The binder covers a mostly nonpolar helix face, the flexible N-terminal stretch beside it and a few charged side chains at the rim of an ADF-H domain-containing protein from a flowering plant (Magnoliopsida). The structures and binding effects described here, however believable, are computed and have not been measured.

Target sequence: MAMAFKMATEGMRVKQECLSSFMEMKWKKASRYVVFKIDEKSREVMVDKVGRPGDGYEGLAASLPLDDCRYAVFDFDFVTVDNCQKSKIFFITWSPTASRIRSKMLYATSKQGLRRLLEGIHYEVQATDAAEMGFDVIKERAK

Starting binder, 64 residues in three helices: MKEKEFEKLLNQFTDVLKNFDKEEIEEAIDVLISILREYGDFDDDFLKDYKERLRKYFNKFVKR

Here is the predicted structure of the unmutated complex.
């Protein structure tokens, strides 16, 4: 089974802009998040949206469609109870209930192709609900 | 395929499939076979056997 999925997903290309946007977020702090999408016609994973420096969690949540899947990376900055400033990078698989089953399966099978290019991810989150399950985990770990 | 690698792959589907009903599970199986057919070069006998393996594993999420 794993070989068959690997062979299928090897027809899916990851555009260089995905890596470059992630690296700008990680090293240059150019953005707080990057959203990625699959274009089925071109068989490519590409950048859907890059957050602005002032956009945080709410900006990311607003950029995720209610009826389709996405991947995202989010750089969450917080201050610990010790007053230490820390940053955690999340890789998010967005798979909302209202998305088509084909979209859910395509994103699930293509995830590893993108994920393995992105070094320095601290946490991976699967989110099926815009408001509660995935983002509550992010907020909880911030405290 | 090694059993641990297969289980790791299935974990990617767990959160997606946890709320699917029986019809949605069958659609998900058909979609996965369609993806393999579109992106891979597999014959029909392989895909038929693979579909039955998927059905066995995915139906664990539908049991009531």
């Amino acid at each position: 089974m794993a070989m068959a999925f690997k062979m299928a997903t090897e027809g899916m290309r990851v555009k260089q802009e995905c890596l470059s946007s992630f690296m700008e977020m990680k090293w240059k702090k150019a953005s707080r998040y990057v959203v990625f999408k699959i274009d089925e016609k071109s068989r490519e994973v590409m950048v859907d949206k890059v957050g602005r420096p002032g956009d945080g969690y709410e900006g990311l949540a607003a950029s995720l469609p209610l009826d389709d899947c996405r991947y995202a990376v989010f750089d969450f900055d917080f201050v610990t109870v010790d007053n230490c400033q820390k940053s955690k990078i999340f890789f998010i698989t967005w798979s909302p209930t209202a998305s088509r089953i084909r979209s859910k399966m395509l994103y699930a099978t293509s995830k590893q192709g993108l994920r393995r290019l992105l070094e320095g991810i601290h946490y991976e989150v699967q989110a099926t609900d815009a408001a509660e399950m995935g983002f509550d985990v992010i907020k909880e770990r911030a405290k | 395929m090694k059993e641990k690698e297969f289980e790791k792959l299935l974990n990617q589907f767990t959160d997606v499939l946890k709320n699917f009903d029986k019809e949605e599970i069958e659609e998900a199986i058909d979609v996965l076979i369609s993806i393999l057919r579109e992106y891979g070069d597999f014959d029909d006998d392989f895909l038929k056997d693979y579909k039955e393996r998927l059905r066995k594993y995915f139906n664990k999420f539908v049991k009531r």

At the start, binder helices 1 and 2 lie against the target helix running from I101 to T109, with binder F13, A28, V31, L32 and I35 gathered around its M105. Binder E38 and Y39 reach target R43, and helix 3 meets the target's N-terminus. Each round edits the best design so far, called the parent. Replacements always refer to the binder.

Round 1 makes V31S in helix 2, where the valine rests on target R102 and M105. There is reason to expect that V31S makes binding stronger, and it is carried forward. The serine keeps both contacts, and binder S34, one turn along, gains a hydrogen bond to R102. A smaller side chain may let the arginine settle closer to helix 2.

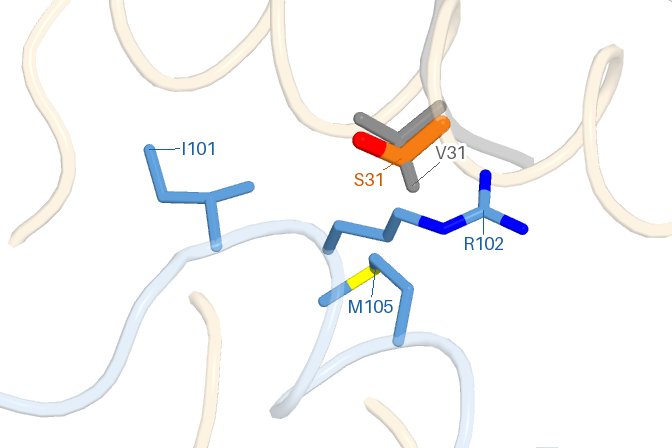
V31S beside target I101, R102 and M105, with the old side chain gray, the new one orange and the target's residues blue. Throughout, dashed lines are the polar contacts of just the one model drawn; the discussion ignores those that don't recur across predictions.

Round 2 combines L9N, A28L, E38N and F42I. L9 touches target A2, A28 touches M105, and F42 lies on A4 and A8. E38 sits near the like-charged target E40, forms a salt bridge with R102 and makes a backbone hydrogen bond to R43. The variant is predicted to bind far less tightly than the parent and is dropped. No reliable bound arrangement emerges. Removing the salt bridge and crowding M105 are both plausible causes, but neither is isolated.

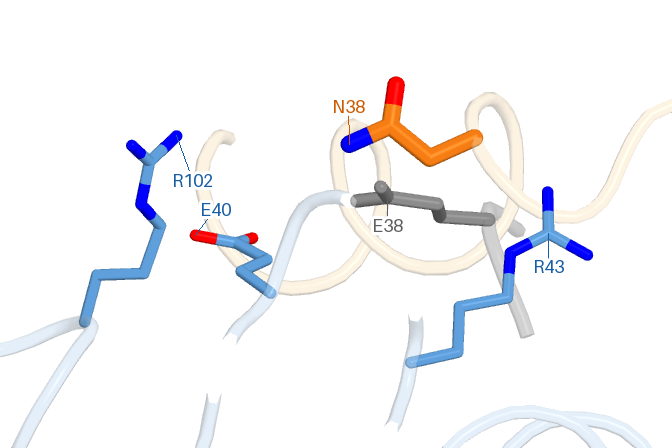
E38N with target E40, R43 and R102.

Round 3 tries D15N, V16I, A28G and S31A. D15 contacts target Q126, V16 lies on K104 and M105, A28 on M105, and S31 on R102 and M105. Computed against the parent, the outcome is negative for binding, and the set is discarded. I16 keeps the valine's partners, but N15 and G28 only graze the target, and A31 loses M105. Thinner packing around the methionine could account for the loss, though no single replacement can be blamed.

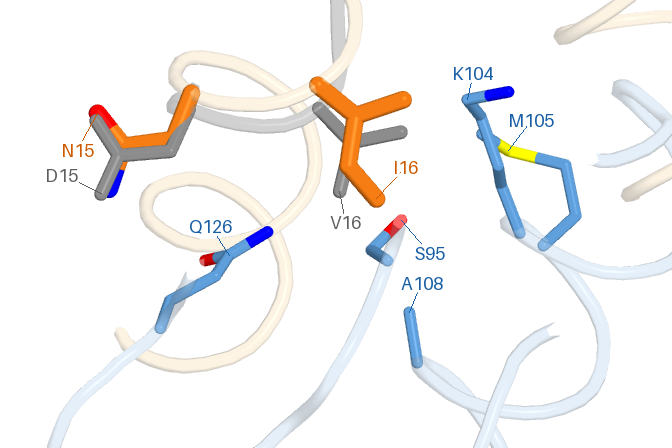
V16I and D15N with target S95, K104, M105, A108 and Q126.

Round 4 brings F6W, Q12H, D15L and F42V. F6 touches target M1, Q12 brushes A108, T109 and Q112, D15 meets Q126, and F42 covers A4 and A8. The predicted call is no difference, so the parent stays. W6 has no lasting contact, H12 still only skims the helix, L15 keeps Q126, and V42 keeps A4. These outlying positions seem tolerant, unless their effects cancel.

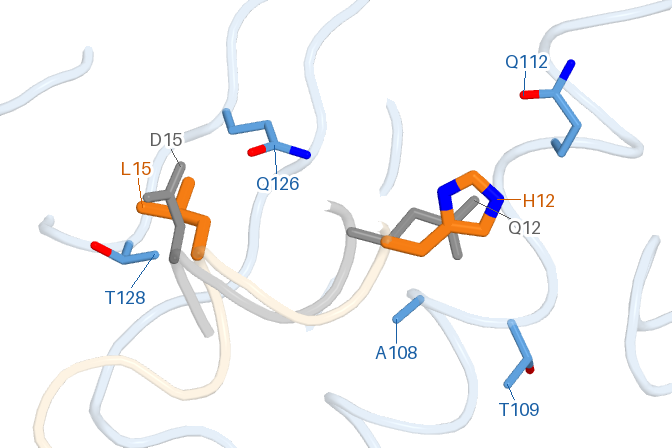
Q12H and D15L with target A108, T109, Q112, Q126 and T128.

Round 5 changes the binder by Y39H at the end of helix 2, where the tyrosine lies against target A8, M12 and R43. What follows for modelled binding is no net effect, and the tyrosine is retained. The histidine hydrogen-bonds to target E40 and R43 but gives up A8 and M12, while binder F42 picks up M7. New polar contacts appear to repay the lost packing and no more.

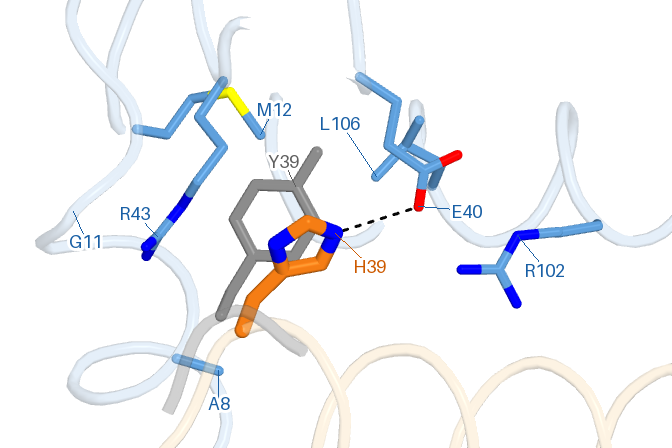
Y39H with target A8, G11, M12, E40, R43, R102 and L106.

Round 6 joins E5L, V16T, F42Y and Y50M. E5 grazes target A2, V16 rests on K104 and M105, and F42 on A4 and A8. Y50, in helix 3, lies against M1, A4 and F5 and hydrogen-bonds to the M1 backbone. There is reason to expect binding that is neither stronger nor weaker, and nothing is kept.

The binder shifts on the target. L5 and M50 make no steady contact, T16 just reaches Q126, and Y42 moves to K6. Binder D15 loses Q126 and F20 loses K104, while E38 gains a salt bridge to R43 and Y39 a backbone hydrogen bond with G11. Gains at this end may offset the losses.

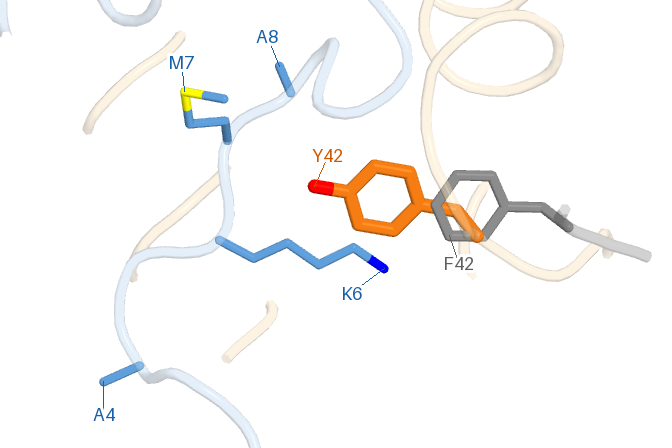
F42Y with target A4, K6, M7 and A8.

Round 7 pairs E5L with L17F in helix 1, where E5 lightly touches target A2 and L17 lightly touches M105. This variant is predicted to bind less tightly than the parent and is set aside. L5 now lies on target F5 and F17 on M105, but binder D15 loses Q126 and S34 loses its bond to R102. Added nonpolar contact evidently guarantees nothing, and the contacts leave the cause unclear.

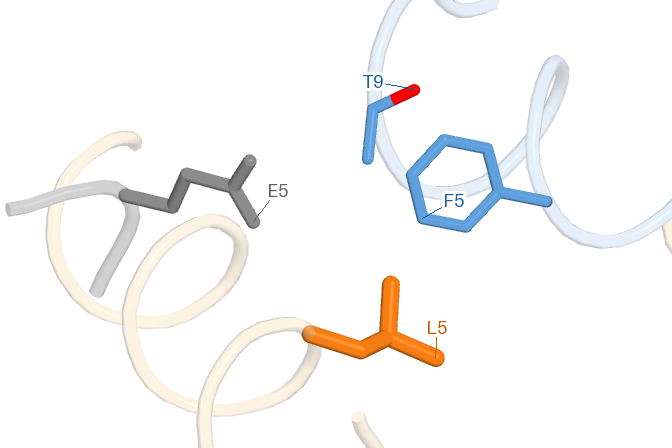
E5L with target F5 and T9, the old binder laid onto the new pose.

Round 8 tests E7R, a helix 1 position with no regular partner on the target. The computed comparison with the parent is flat for binding, so E7 remains. The arginine finds no partner either, which probably explains why reversing the charge matters so little.

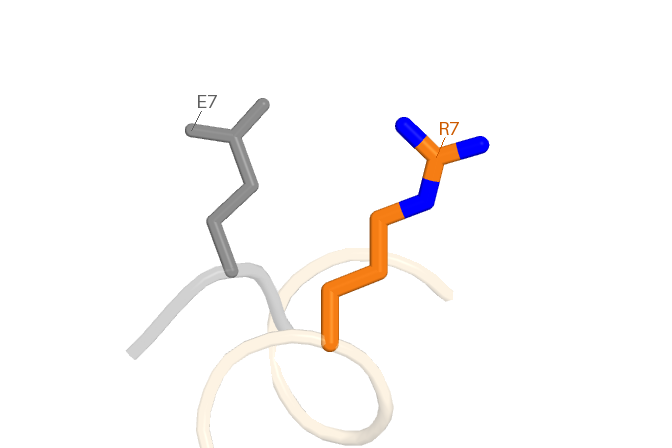
E7R, the old binder laid onto the new pose, with no target residue near enough to draw.

Round 9 makes E5W, F13A, E24Y and L36P. E5 skims target A2, F13 spans M105, A108 and T109, E24 rests on I101, and L36 on A4 and F5. The predicted call is much worse, and the parent stands. The variant cannot be placed on the target with any certainty. Proline lacks the backbone NH that a helix needs, so L36P is a natural suspect, although the other replacements may contribute.

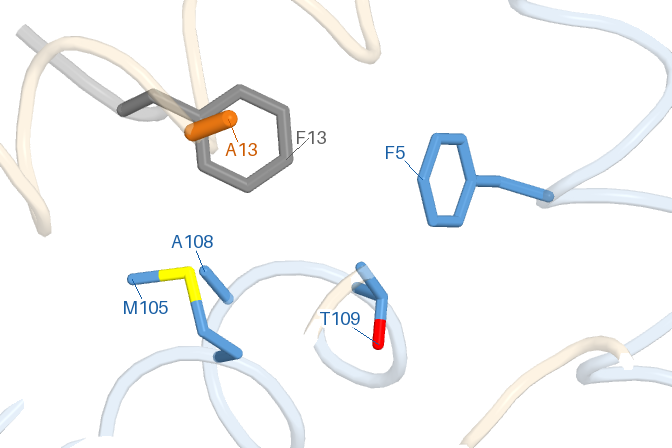
F13A with target F5, M105, A108 and T109, the variant laid onto the earlier design's pose.

Round 10 alters helix 2 by S34Y and E38H. S34 hydrogen-bonds to target R102, while E38 pairs with the same arginine and bonds through its backbone to R43. What follows in the prediction is impaired binding, and both are rejected. Y34 still hydrogen-bonds to R102 and also lies against it, but H38 only brushes R43, and binder F13 loses M105. The missing salt bridge is a likely cause, since a mostly neutral histidine cannot supply the negative charge.

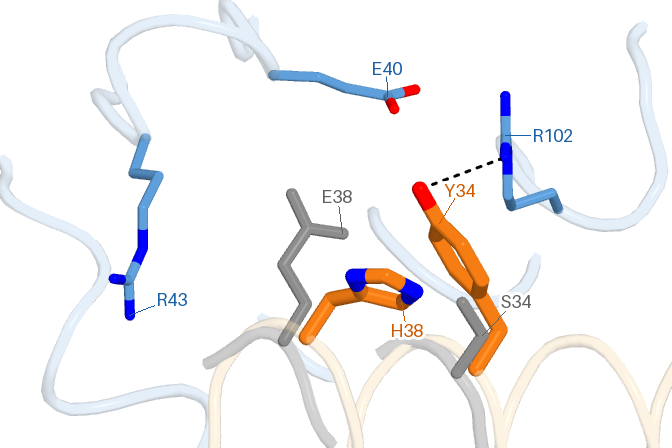
E38H and S34Y with target E40, R43 and R102.

Round 11 tries S34Q alone, again replacing the serine that bonds to target R102. There is reason to expect that it leaves binding about where it was, and the serine stays. The glutamine makes only glancing contact with R102. The hydrogen bond therefore looks dispensable, and it may not be why V31S helps.

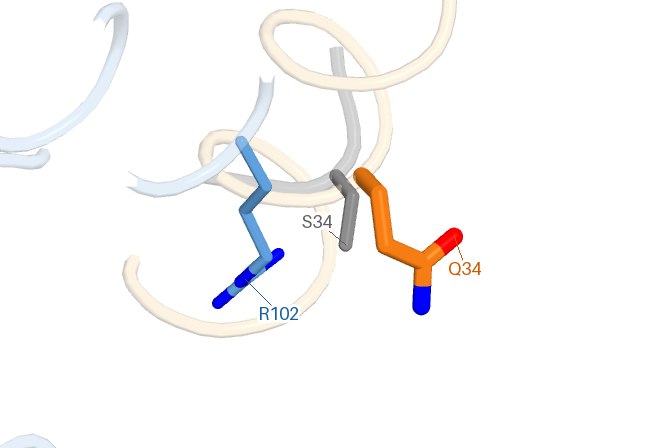
S34Q with target R102.

Round 12 makes F6Y in helix 1, where the phenylalanine touches target M1. Taken alone, this variant is expected to bind about as tightly as the parent, which is retained. The tyrosine has no persistent contact, like the tryptophan of round 4. A contact with the mobile tip of a chain is probably worth little.

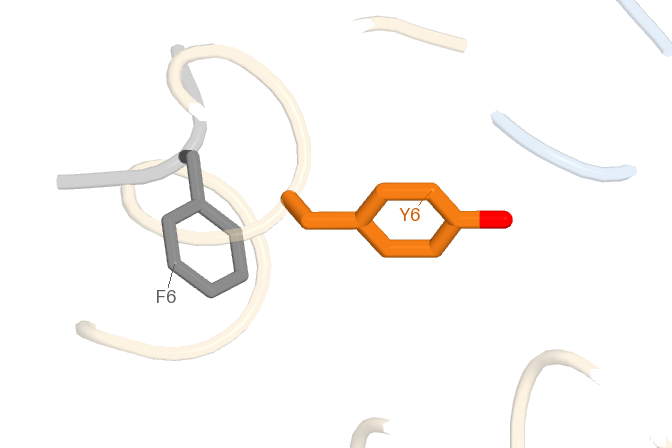
F6Y, the old binder laid onto the new pose, with no target residue within drawing range.

Round 13 combines K8R, F13T, L17F and D41T. K8 and the loop residue D41 have no stable target contact, F13 covers M105, A108 and T109, and L17 grazes M105. Computed against the parent, the outcome is positive for binding, and all four are carried forward.

R8 lies on target F5, T13 and F17 both touch M105, and T41 makes a backbone hydrogen bond to K6. Binder Y39 adds contact with T9 and backbone bonds with E10 and G11, while D15 loses Q126 and F42 loses A4. Shrinking position 13 may make room for the ring at 17, one turn away, which would fit the different result in round 7. A better hold on the target's N-terminal stretch is just as plausible.

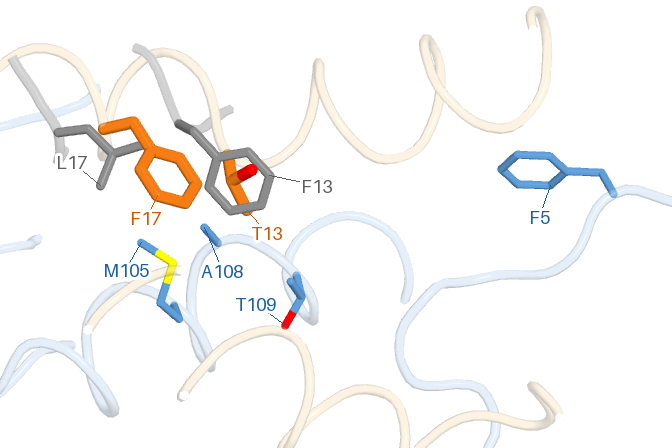
F13T and L17F with target F5, M105, A108 and T109.

Round 14 tests K60D in helix 3, where the lysine makes no sustained contact with the target. The predicted call is no difference, and K60 is kept. The aspartate also stays clear of the target, so this charge reversal is presumably too remote to matter.

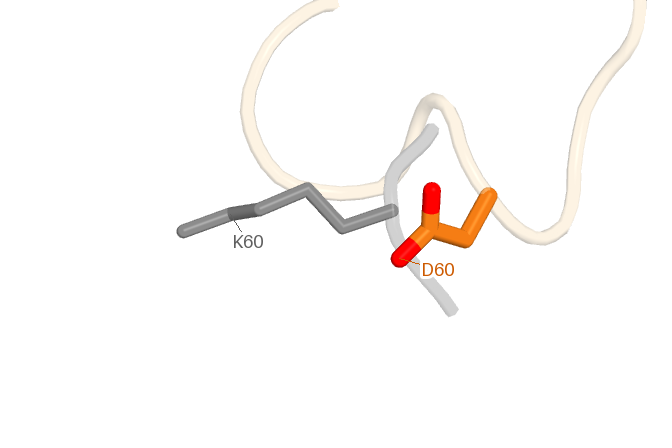
K60D, with no target residue close enough to show.

Round 15 changes the binder by L10V and A28G. L10 has no steady target partner, and A28 by now only skims I101 and M105. What follows is a predicted enhancement of binding, and this variant becomes the parent. V10 and G28 behave much like the residues they replace, while binder S34 loses its bond to R102 and Y39 its backbone bonds with E10 and G11. The contacts do not explain the gain. A28G also belongs to the losing set of round 3, so it cannot be counted as helpful in general.

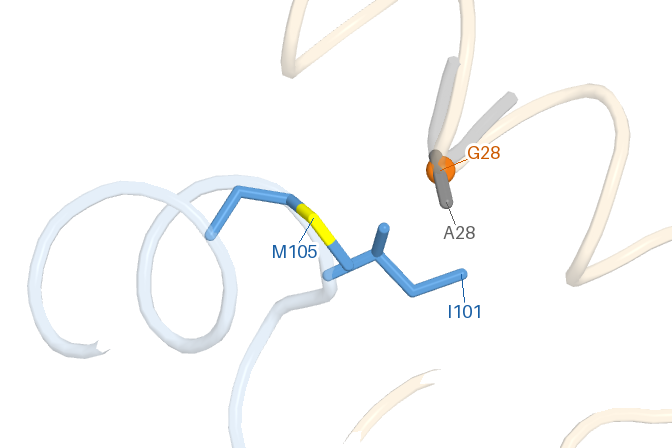
A28G with target I101 and M105.

Round 16 pairs V16I with Y57H. V16 rests on target K104 and M105, and Y57, in helix 3, is away from the interface. There is reason to expect that the pair makes binding much weaker, and it is dropped. I16 trades K104 for F5 and A108 while keeping M105, and H57 stays out of contact. Binder L9 gains A4, and S34 regains R102. The larger side chain may displace helix 1, or losing the tyrosine may loosen the binder's own fold.

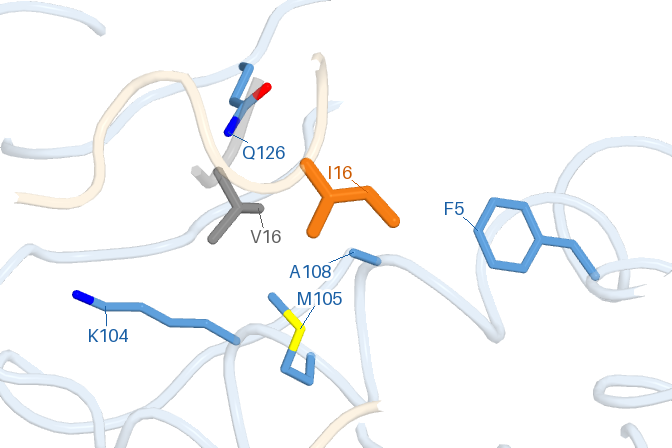
V16I with target F5, K104, M105, A108 and Q126.

Round 17 pairs V16I, at the same site on target K104 and M105, with K22E, a helix 2 position lacking any steady contact. The variant is predicted to bind less tightly than the parent and is not kept. I16 holds both of the valine's partners, and E22 finds none. Binder E5 gains K6, S31 gains M105 and S34 bonds to R102, so the contacts offer no clear explanation. Every set containing V16I loses, which suggests a poor fit for isoleucine, though it is never tested alone.

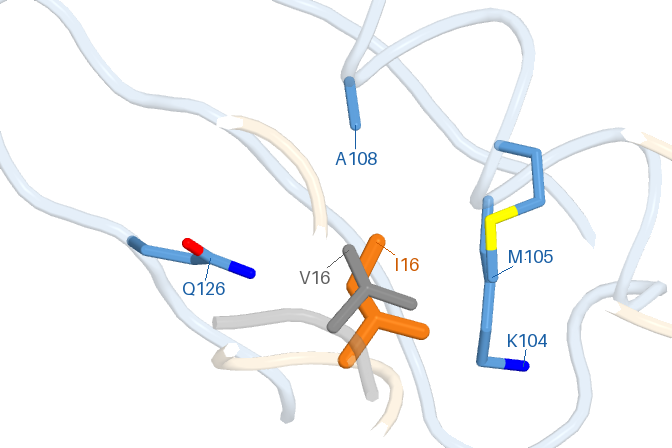
V16I with target K104, M105, A108 and Q126.

The best design overall comes from round 15 and carries K8R, L10V, F13T, L17F, A28G, V31S and D41T. It is predicted to bind far better than the starting binder, and its interface is modelled with confidence.

Final binder: MKEKEFERLVNQTTDVFKNFDKEEIEEGIDSLISILREYGTFDDDFLKDYKERLRKYFNKFVKR

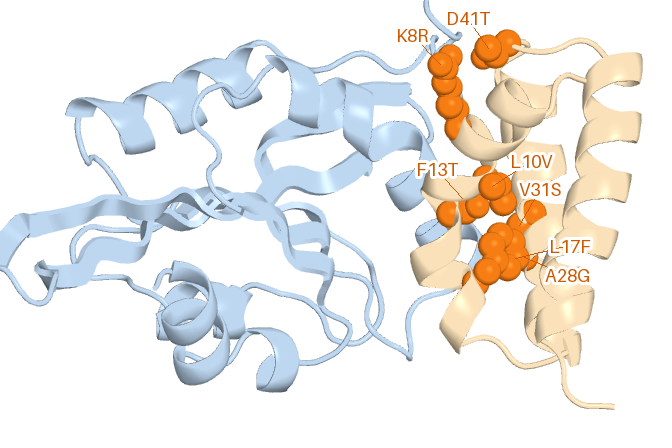
The whole final complex, target pale blue and binder pale orange, with side chains that differ from the start as orange spheres.

For this target, the predictions favor a close, largely nonpolar fit around M105, supplied by binder T13, V16, F17, F20, L32 and I35, with F20, E24 and E27 covering target I101. Small side chains at 13 and 28 accompany the ring at 17, though these replacements succeed only in groups. Beside target R102, the predictions favor serine over valine at 31, the only gain traced to a single replacement, and an acidic residue at 38. Position 39 accepts either tyrosine for packing or histidine for hydrogen bonds. Binder E5, R8, L36, T41 and F42 hold the target's N-terminal stretch, where the contacts appear more interchangeable.

The predictions argue against removing the charge at 38, placing proline within helix 2, or enlarging positions 16 and 28, although each warning rests on combined replacements. They show little to gain from reversing the charge at 7 or 60, or from changing the ring at 6. Extra contacts and hydrogen bonds are not, by themselves, a reliable sign of stronger predicted binding.